Mutational review of a nanobody against a Microbulbifer cupin

The target was a Cupin 2 conserved barrel domain-containing protein from Microbulbifer: MHCKIAEMKSLMDTPTAQVQAEEAGGMTISHTQFSAGTDFAPLLSGLKDDSCQCPHWGYVLKGEVIVDYSDGQQEKVGAGEAYYLRPGHSVRFEEDTQCVEFSPTDELNEVLAHAGEKMAEFA

The starting binder was a nanobody, numbered sequentially along its chain: EVQLVESGGGLVQPGGSLRLSCAASGRDTNFVAEGWFRQAPGKGRELVASISSFLDYTYYPDSVEGRFTISRDNAKRMVYLQMNSLRAEDTAVYYCAARSKINARMEYDYWGQGTQVTVSS

Predicted structure:
């Protein structure tokens, strides 16, 4: 199985955040683009350790991902680098960043449902 | 520049209904979230309905849940607030607002000028 980004389901399409995804083999293949200043930490409030528990495997096509772990460690993953994000993380971006990322579908869907609810609840 | 313009406010009796509209104009009006706030005289501004661009999740505080419904027409760049079973305590200026970013503050960064809703006999 293979697909173009344009054929993938669009989960978010705003000027500052674009997310497309396709499910295959119990995994979700995601293509993401986030503008500088994006920070997902508020959307993870209420999850275990206020963090994403879904593991991610991916590759940075452009920009840099700043990864904050709930145990206080930090990673910066730049363009041309593959990554594994262990459970207990949050991501933010200080520059425009593009990634391809692979996640277990069921665990990802739990996080996405929570984030969607939080995105609506903030005032 | 992005502009939000509310309409549909007015005088209504208790138990009545109103539908507010919010027209968005300008560049980049695909927002992360859109919402309706209200402010009664002498009180702070409070959120009464919101909808996210992620799978259209909605939120309502307890004071209006079951009575108010937010909806969106993306093709027309319109957001609506259907208000049913109105009560005197719903009297306020109602503001349309939008959030364009996912960041640490999660602020609503665009606001309309407001439309008055008065619930009175």
């Amino acid at each position: 199985m293979h697909c173009k980004i344009a054929e993938m389901k669009s989960l978010m399409d705003t000027p500052t955040a674009q997310v497309q995804a396709e499910e295959a083999g119990g995994m979700t293949i995601s293509h993401t683009q986030f503008s500088a200043g994006t920070d997902f930490a508020p959307l993870l409030s209420g999850l275990k350790d206020d963090s994403c528990q879904c593991p991610h495997w991916g590759y940075v096509l452009k920009g840099e991902v700043i990864v904050d772990y709930s145990d206080g460690q930090q990673e910066k993953v730049g363009a041309g680098e593959a990554y594994y994000l262990r459970p207990g993380h949050s991501v933010r971006f200080e520059e425009d960043t593009q990634c391809v990322e692979f996640s277990p579908t069921d665990e990802l869907n739990e996080v996405l449902a929570h984030a969607g609810e939080k995105m609506a609840e903030f005032a | 520049e992005v502009q939000l313009v509310e309409s549909g406010g007015g005088l209504v009796q208790p138990g009545g209904s109103l539908r507010l509209s919010c027209a968005a104009s300008g560049r980049d009006t695909n927002f992360v979230a859109e919402g309706w706030f209200r402010q009664a005289p002498g009180k702070g501004r409070e959120l009464v309905a919101s909808i996210s661009s992620f799978l259209d999740y909605t939120y309502y505080p307890d004071s209006v849940e079951g009575r108010f419904t937010i909806s969106r027409d993306n093709a027309k760049r319109m957001v609506y607030l259907q208000m049913n079973s109105l009560r005197a305590e719903d009297t306020a200026v109602y503001y349309c607002a939008a959030r364009s970013k996912i960041n640490a503050r999660m602020e609503y960064d665009y606001w309309g000028q407001g439309t008055q809703v008065t619930v009175s006999s």

All structures and outcomes described here are computed predictions that have not been verified by experiment.

The first variant, Ile102Phe in CDR3, was computed to bind more weakly than the starting design, which served as the initial reference. Ile102 had packed against target Met12, Phe40 and Leu43, with a backbone hydrogen bond to target Asp39. Phenylalanine kept that bond and traded Leu43 for Met119, while binder Val32 and Ser52 lost their hold on Met119. The rigid ring may have fitted this hydrophobic pocket less well.

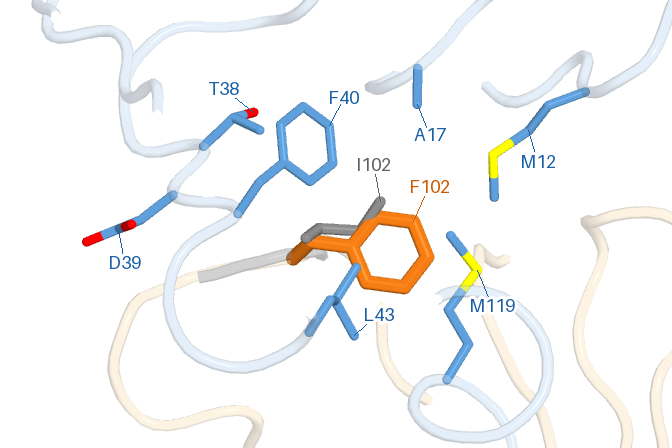
Ile102Phe near target Met12, Phe40, Leu43 and Met119, with the old side chain gray, the new one orange and target residues blue. The close-ups each come from a single predicted structure, whose polar contacts are dashed; the text counts only contacts that most of the models share.

With Leu55Ile in CDR2, binding was expected to stay level with the reference. Leucine had made no steady contact, whereas isoleucine reached Ala113 and Gly116 on a target helix. Binder Tyr57 gave up Ala113 at the same time, so the packing may simply have been redistributed.

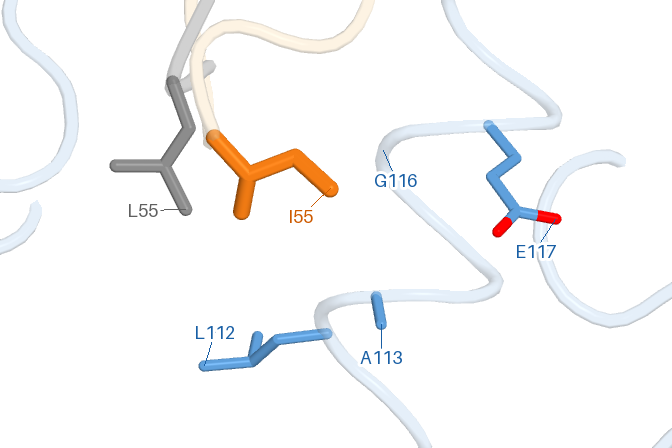
Leu55Ile beside target Ala113 and Gly116.

Carrying Ile102Met, the binder was predicted to engage the target about as well as the reference. Like phenylalanine, methionine kept target Met12, Phe40 and the backbone bond while exchanging Leu43 for Met119. That exchange was therefore unlikely to explain the earlier loss, and a flexible chain probably suited the pocket better than a ring.

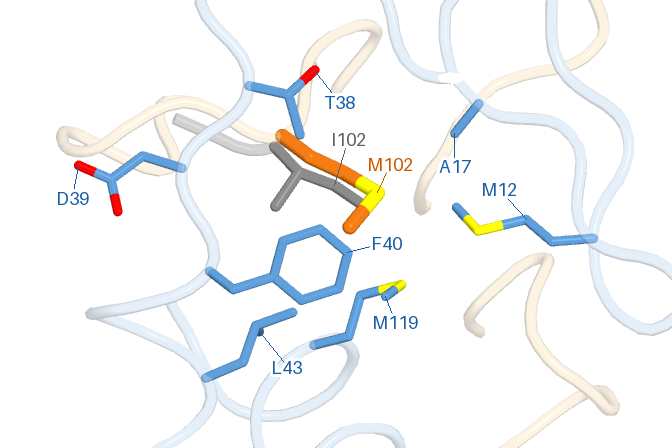
Ile102Met among target Met12, Phe40, Leu43 and Met119.

For Tyr59Glu in CDR2, computed binding was essentially unaltered. Glutamate still packed on target Ala120 and Glu121, although it brought a like charge close to the latter. A new hydrogen bond from binder Ser52 to the backbone of target Gly116 may have offset the repulsion.

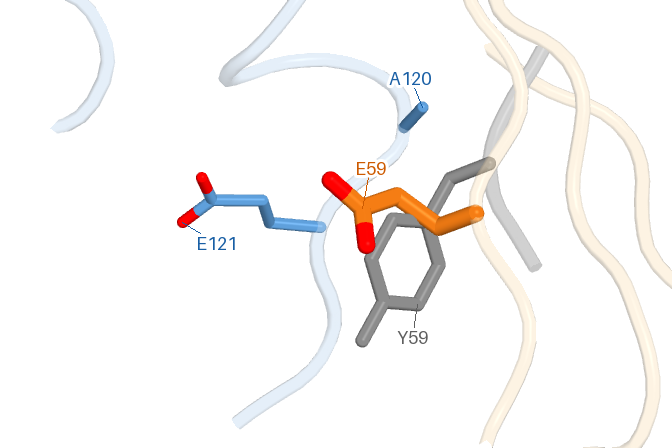
Tyr59Glu next to target Ala120 and Glu121.

Arg99Phe in CDR3 was expected to leave binding where it was. Arginine had hydrogen bonded to the backbone of target Met119 and Phe122 and packed against Phe122, while phenylalanine only grazed Met119. The arginine's interactions apparently brought little net benefit.

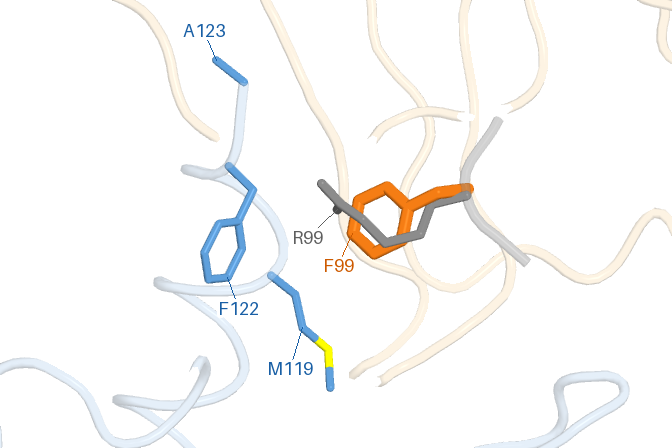
Arg99Phe near target Met119 and Phe122.

With Asn30Asp/Ser52Glu/Phe54Tyr/Leu55Gln across CDR1 and CDR2, predicted engagement was far worse, and the binder could not be placed reliably. Ser52 had lain against target Met119 and Ala120, and Phe54 against Leu11, Met12, Leu112, Gly116 and Met119; the other two positions had made little contact. Adding a charge and a hydroxyl to this nonpolar patch was a plausible cause, but no mutation was isolated.

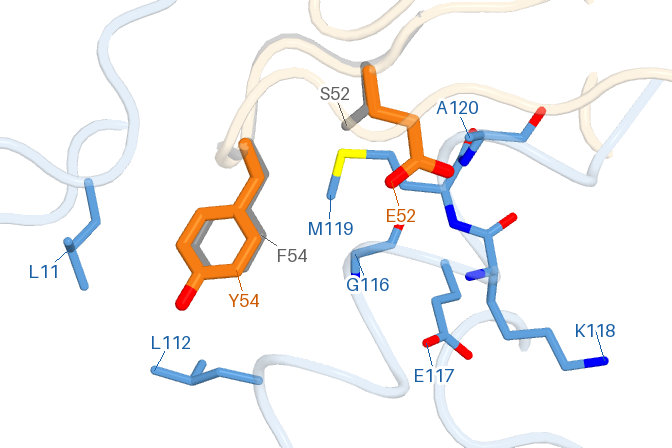
Phe54Tyr and Ser52Glu overlaid on the earlier pose, near target Leu11, Leu112, Met119 and Ala120.

Computed binding for Asn103Arg in CDR3 was much weaker. Asparagine had only brushed target Gly37, Asp39 and Pro42, whereas arginine packed on Gly37 and hydrogen bonded to the backbone of Ala36 and Gly37. These added contacts did not explain the loss, though a long side chain may have been awkward to accommodate beside this target loop.

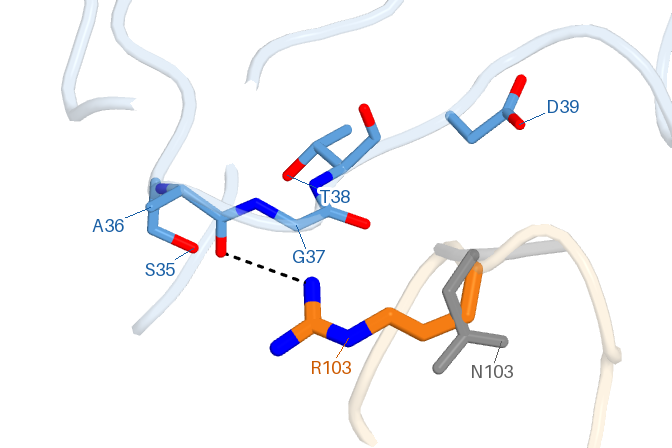
Asn103Arg beside target Ala36, Gly37 and Asp39.

Once Ile102Tyr was introduced, binding was expected to fall far below the reference, and no dependable pose emerged. Isoleucine had sat among target Met12, Phe40 and Leu43. Tyrosine probably compounded the poor fit of a ring by bringing a hydroxyl into these hydrophobic surroundings.

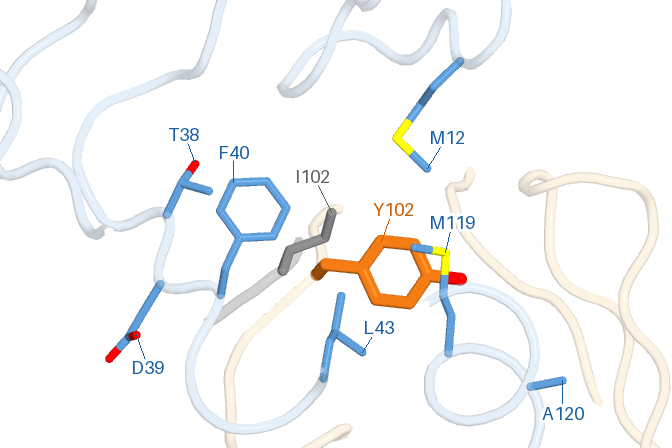
Ile102Tyr superimposed on the earlier pose, with target Met12, Phe40, Leu43 and Met119.

With Asn103Ser in place, the target was predicted to be engaged better, and this variant became the reference. Serine touched target Gly37, Asp39 and Pro42 as lightly as asparagine had. Nearby, however, binder Lys101 gained packing on target Thr16 and a hydrogen bond to the Ala36 backbone. The smaller residue may have let CDR3 settle more comfortably, although those Lys101 contacts had also appeared with Ile102Phe and could not be the whole explanation.

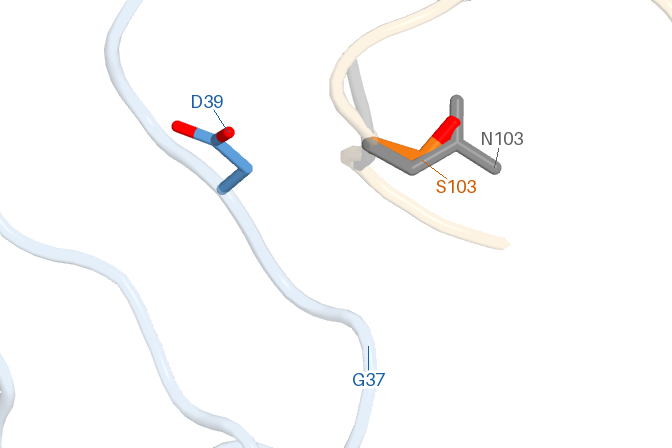
Asn103Ser next to target Gly37 and Asp39.

Ser103Tyr gave much weaker computed binding than the new reference. The ring made only the same glancing contacts as serine, and binder Lys101 lost its packing on target Gly37. These modest changes hardly accounted for so large a drop, but the result again suggested that bulk was unwelcome at this position.

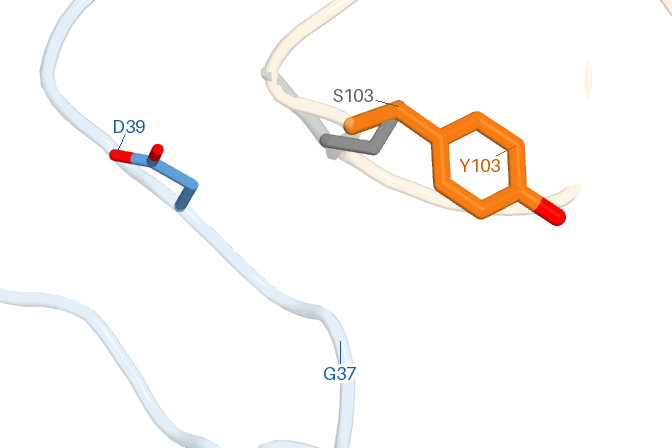
Ser103Tyr alongside target Gly37 and Asp39.

For Phe31Gln/Tyr59Glu/Ser103Tyr/Met106Ile, binding was expected to decrease sharply, and the pose was uncertain. Phe31 had only skimmed target Thr14, but Met106 had packed against Pro42, Leu43, Met119 and Phe122, a span that the shorter isoleucine might not cover. Tyr59Glu had been neutral earlier and Ser103Tyr very damaging alone, so the latter could have sufficed, leaving the effects at positions 31 and 106 unknown.

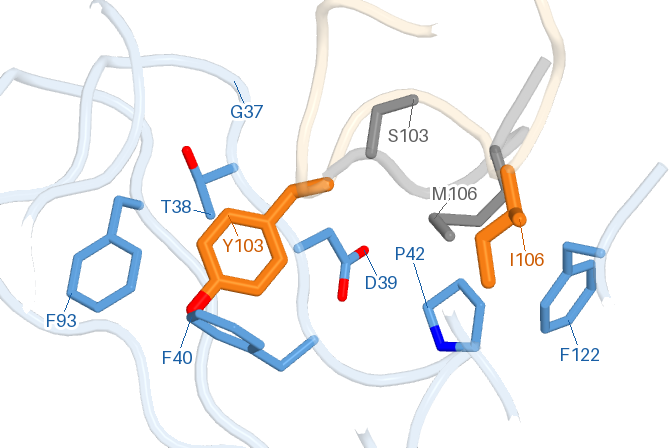
Met106Ile and Ser103Tyr placed on the earlier pose, near target Gly37, Asp39, Pro42 and Phe122.

With Ser103Lys, modelled engagement was far worse, and no reliable complex was found. Serine had lain close to target Asp39, yet a positive charge there brought no evident benefit. Together with arginine and tyrosine, lysine suggested that size mattered more than charge.

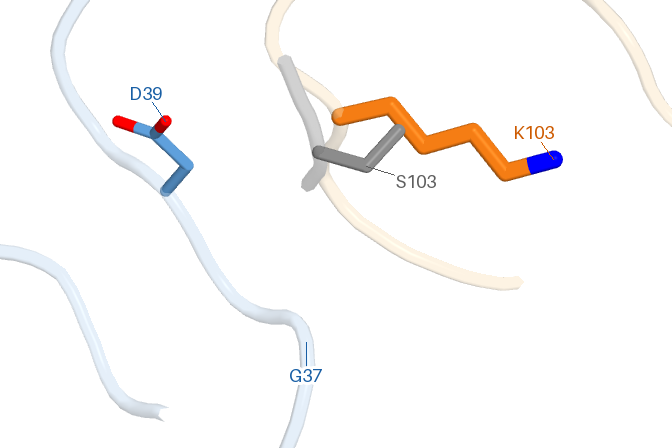
Ser103Lys overlaid on the earlier pose, beside target Gly37 and Asp39.

Ala33Val/Glu34Met/Ser53Ala/Leu55Glu, in CDR1 and CDR2, was computed to bind more tightly and became the reference. Val33 packed on target Met119 and Ala53 on target Met12, where the previous residues had made only faint contact. Glu55 formed a salt bridge with target Lys9 in place of leucine's light touch on Leu11, while position 34 still had no steady contact. Fuller nonpolar packing and a complementary charge at the rim were both plausible contributors, but neither was tested alone.

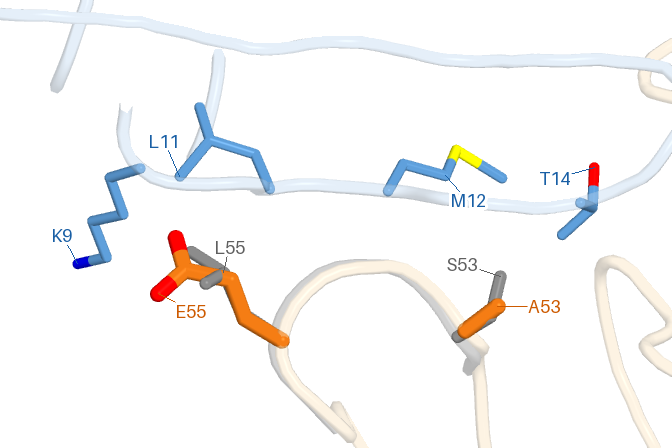
Ser53Ala and Leu55Glu near target Lys9, Leu11 and Met12.

Tyr57Arg in CDR2 was expected to reduce binding greatly, and it left the binder without a trustworthy pose. Tyrosine had rested on target Gly116 and Glu117. A flat ring probably suited the helix surface exposed at the glycine, and the chance of pairing arginine with Glu117 apparently did not compensate.

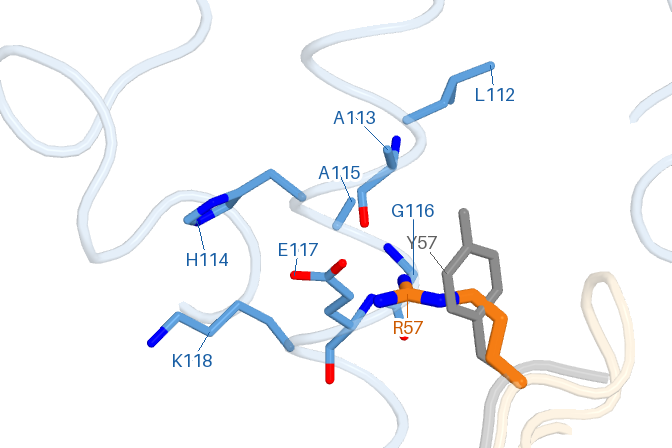
Tyr57Arg superimposed on the earlier pose, by target Gly116 and Glu117.

With Ile102Ala, predicted engagement was also far worse, again with no dependable placement. In the reference, isoleucine packed against target Met12, Phe40, Leu43 and Met119. A lone methyl group presumably left this pocket underfilled, so the position appeared sensitive to too little volume as well as to rings.

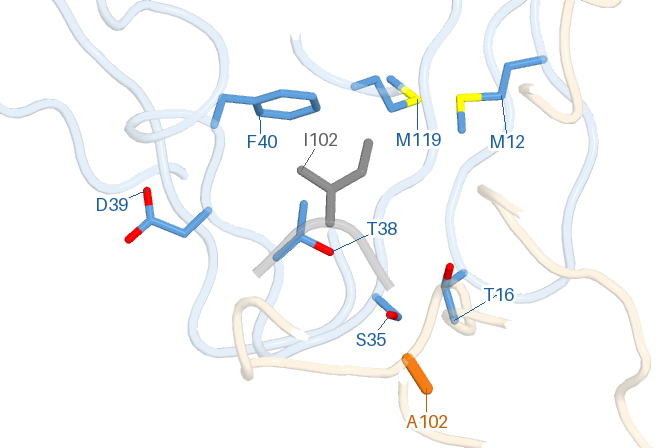
Ile102Ala placed on the earlier pose, among target Met12, Phe40 and Met119.

Computed binding was tighter for Arg99Met, which was carried forward as the reference. Arginine's hydrogen bonds to the backbone of target Met119 and Phe122 disappeared, and methionine only brushed Phe122. Binder Met106 gained packing on target Met119, but some CDR1 and CDR2 packing was lost, so the contacts did not clearly explain the gain. Since phenylalanine had been neutral on an earlier background, a flexible, uncharged chain may have been the best match for this nonpolar area.

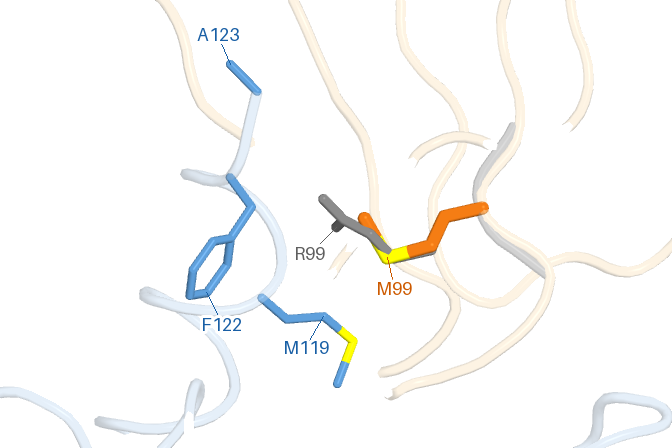
Arg99Met near target Met119 and Phe122.

Once Tyr108Asp was introduced in CDR3, binding was expected to drop far below the reference. Tyrosine had only lightly touched target Phe122 and Ala123, and aspartate made no steady contact. The pose shifted, and binder Val32, Leu47 and Ser52 lost their packing on target Thr14, Ala123 and Met119, respectively. The ring may therefore have supported the binder's shape or orientation more than its direct contacts suggested.

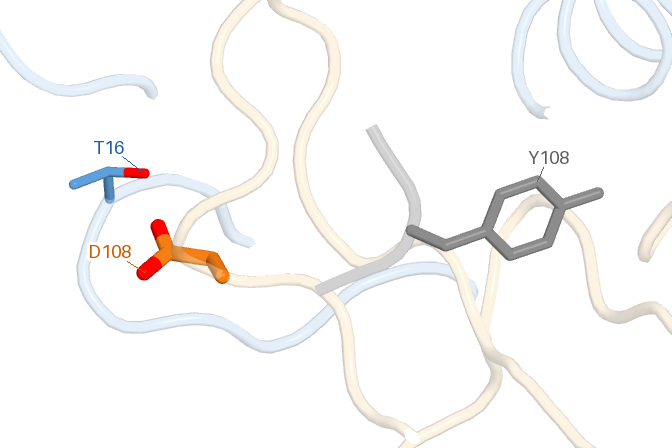
Tyr108Asp with the old binder laid onto the new pose, and target Thr16 drawn.

With Val32Thr/Ser50Ile/Ile102Lys/Tyr108Trp, predicted engagement was far worse, and the model could not settle on a pose. Val32 had packed on target Met12 and Thr14, Ser50 had hydrogen bonded to the Ala120 backbone, and Tyr108 had lightly met the target's C-terminal end. Isoleucine could not supply serine's hydroxyl, and Lys102 would put a charge into the hydrophobic pocket. Either was a likely liability, though the mutations could not be separated.

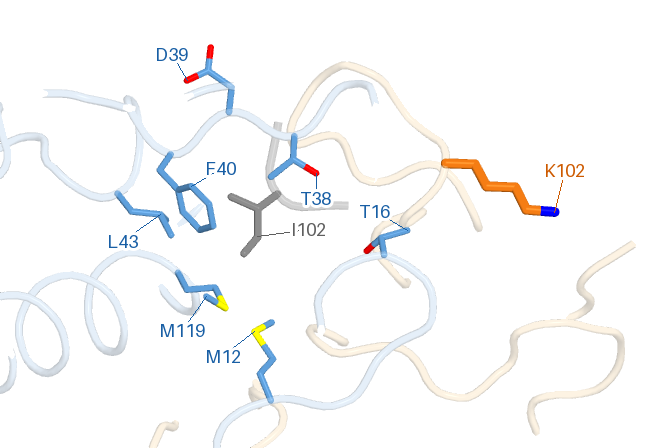
Ile102Lys overlaid on the earlier pose, among target Met12, Phe40, Leu43 and Met119.

The best design overall was the Arg99Met variant, carrying Ala33Val/Glu34Met/Ser53Ala/Leu55Glu/Arg99Met/Asn103Ser relative to the start. It had a confidently modelled interface and was predicted to bind far better than the starting nanobody: EVQLVESGGGLVQPGGSLRLSCAASGRDTNFVVMGWFRQAPGKGRELVASISAFEDYTYYPDSVEGRFTISRDNAKRMVYLQMNSLRAEDTAVYYCAAMSKISARMEYDYWGQGTQVTVSS

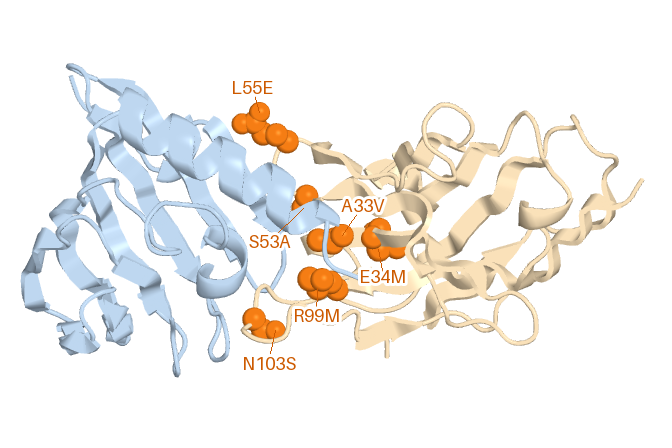
The whole final complex, with the target pale blue, the binder pale orange and side chains that differ from the start as orange spheres.

Overall, the predictions favored nonpolar coverage of the target surface around Met12, Phe40, Leu43 and Met119. Binder position 102 needed a medium-sized, nonaromatic hydrophobic residue, isoleucine or methionine, with its backbone paired to target Asp39. Position 103 did best with a small serine and position 99 with methionine, while tyrosine was worth keeping at 57 and 108. Phe54, Met106 and the Ser50 hydrogen bond also carried the modelled interface, though they were changed only in combinations. Val33, Met34, Ala53 and Glu55 were favored as a set, with Glu55 facing target Lys9.

The predictions argued against rings or alanine at 102, bulky residues at 103, arginine at 57 and aspartate at 108, and less directly against polar additions around 52 and 54. They favored side chains that fit the available space over those that merely added hydrogen bonds.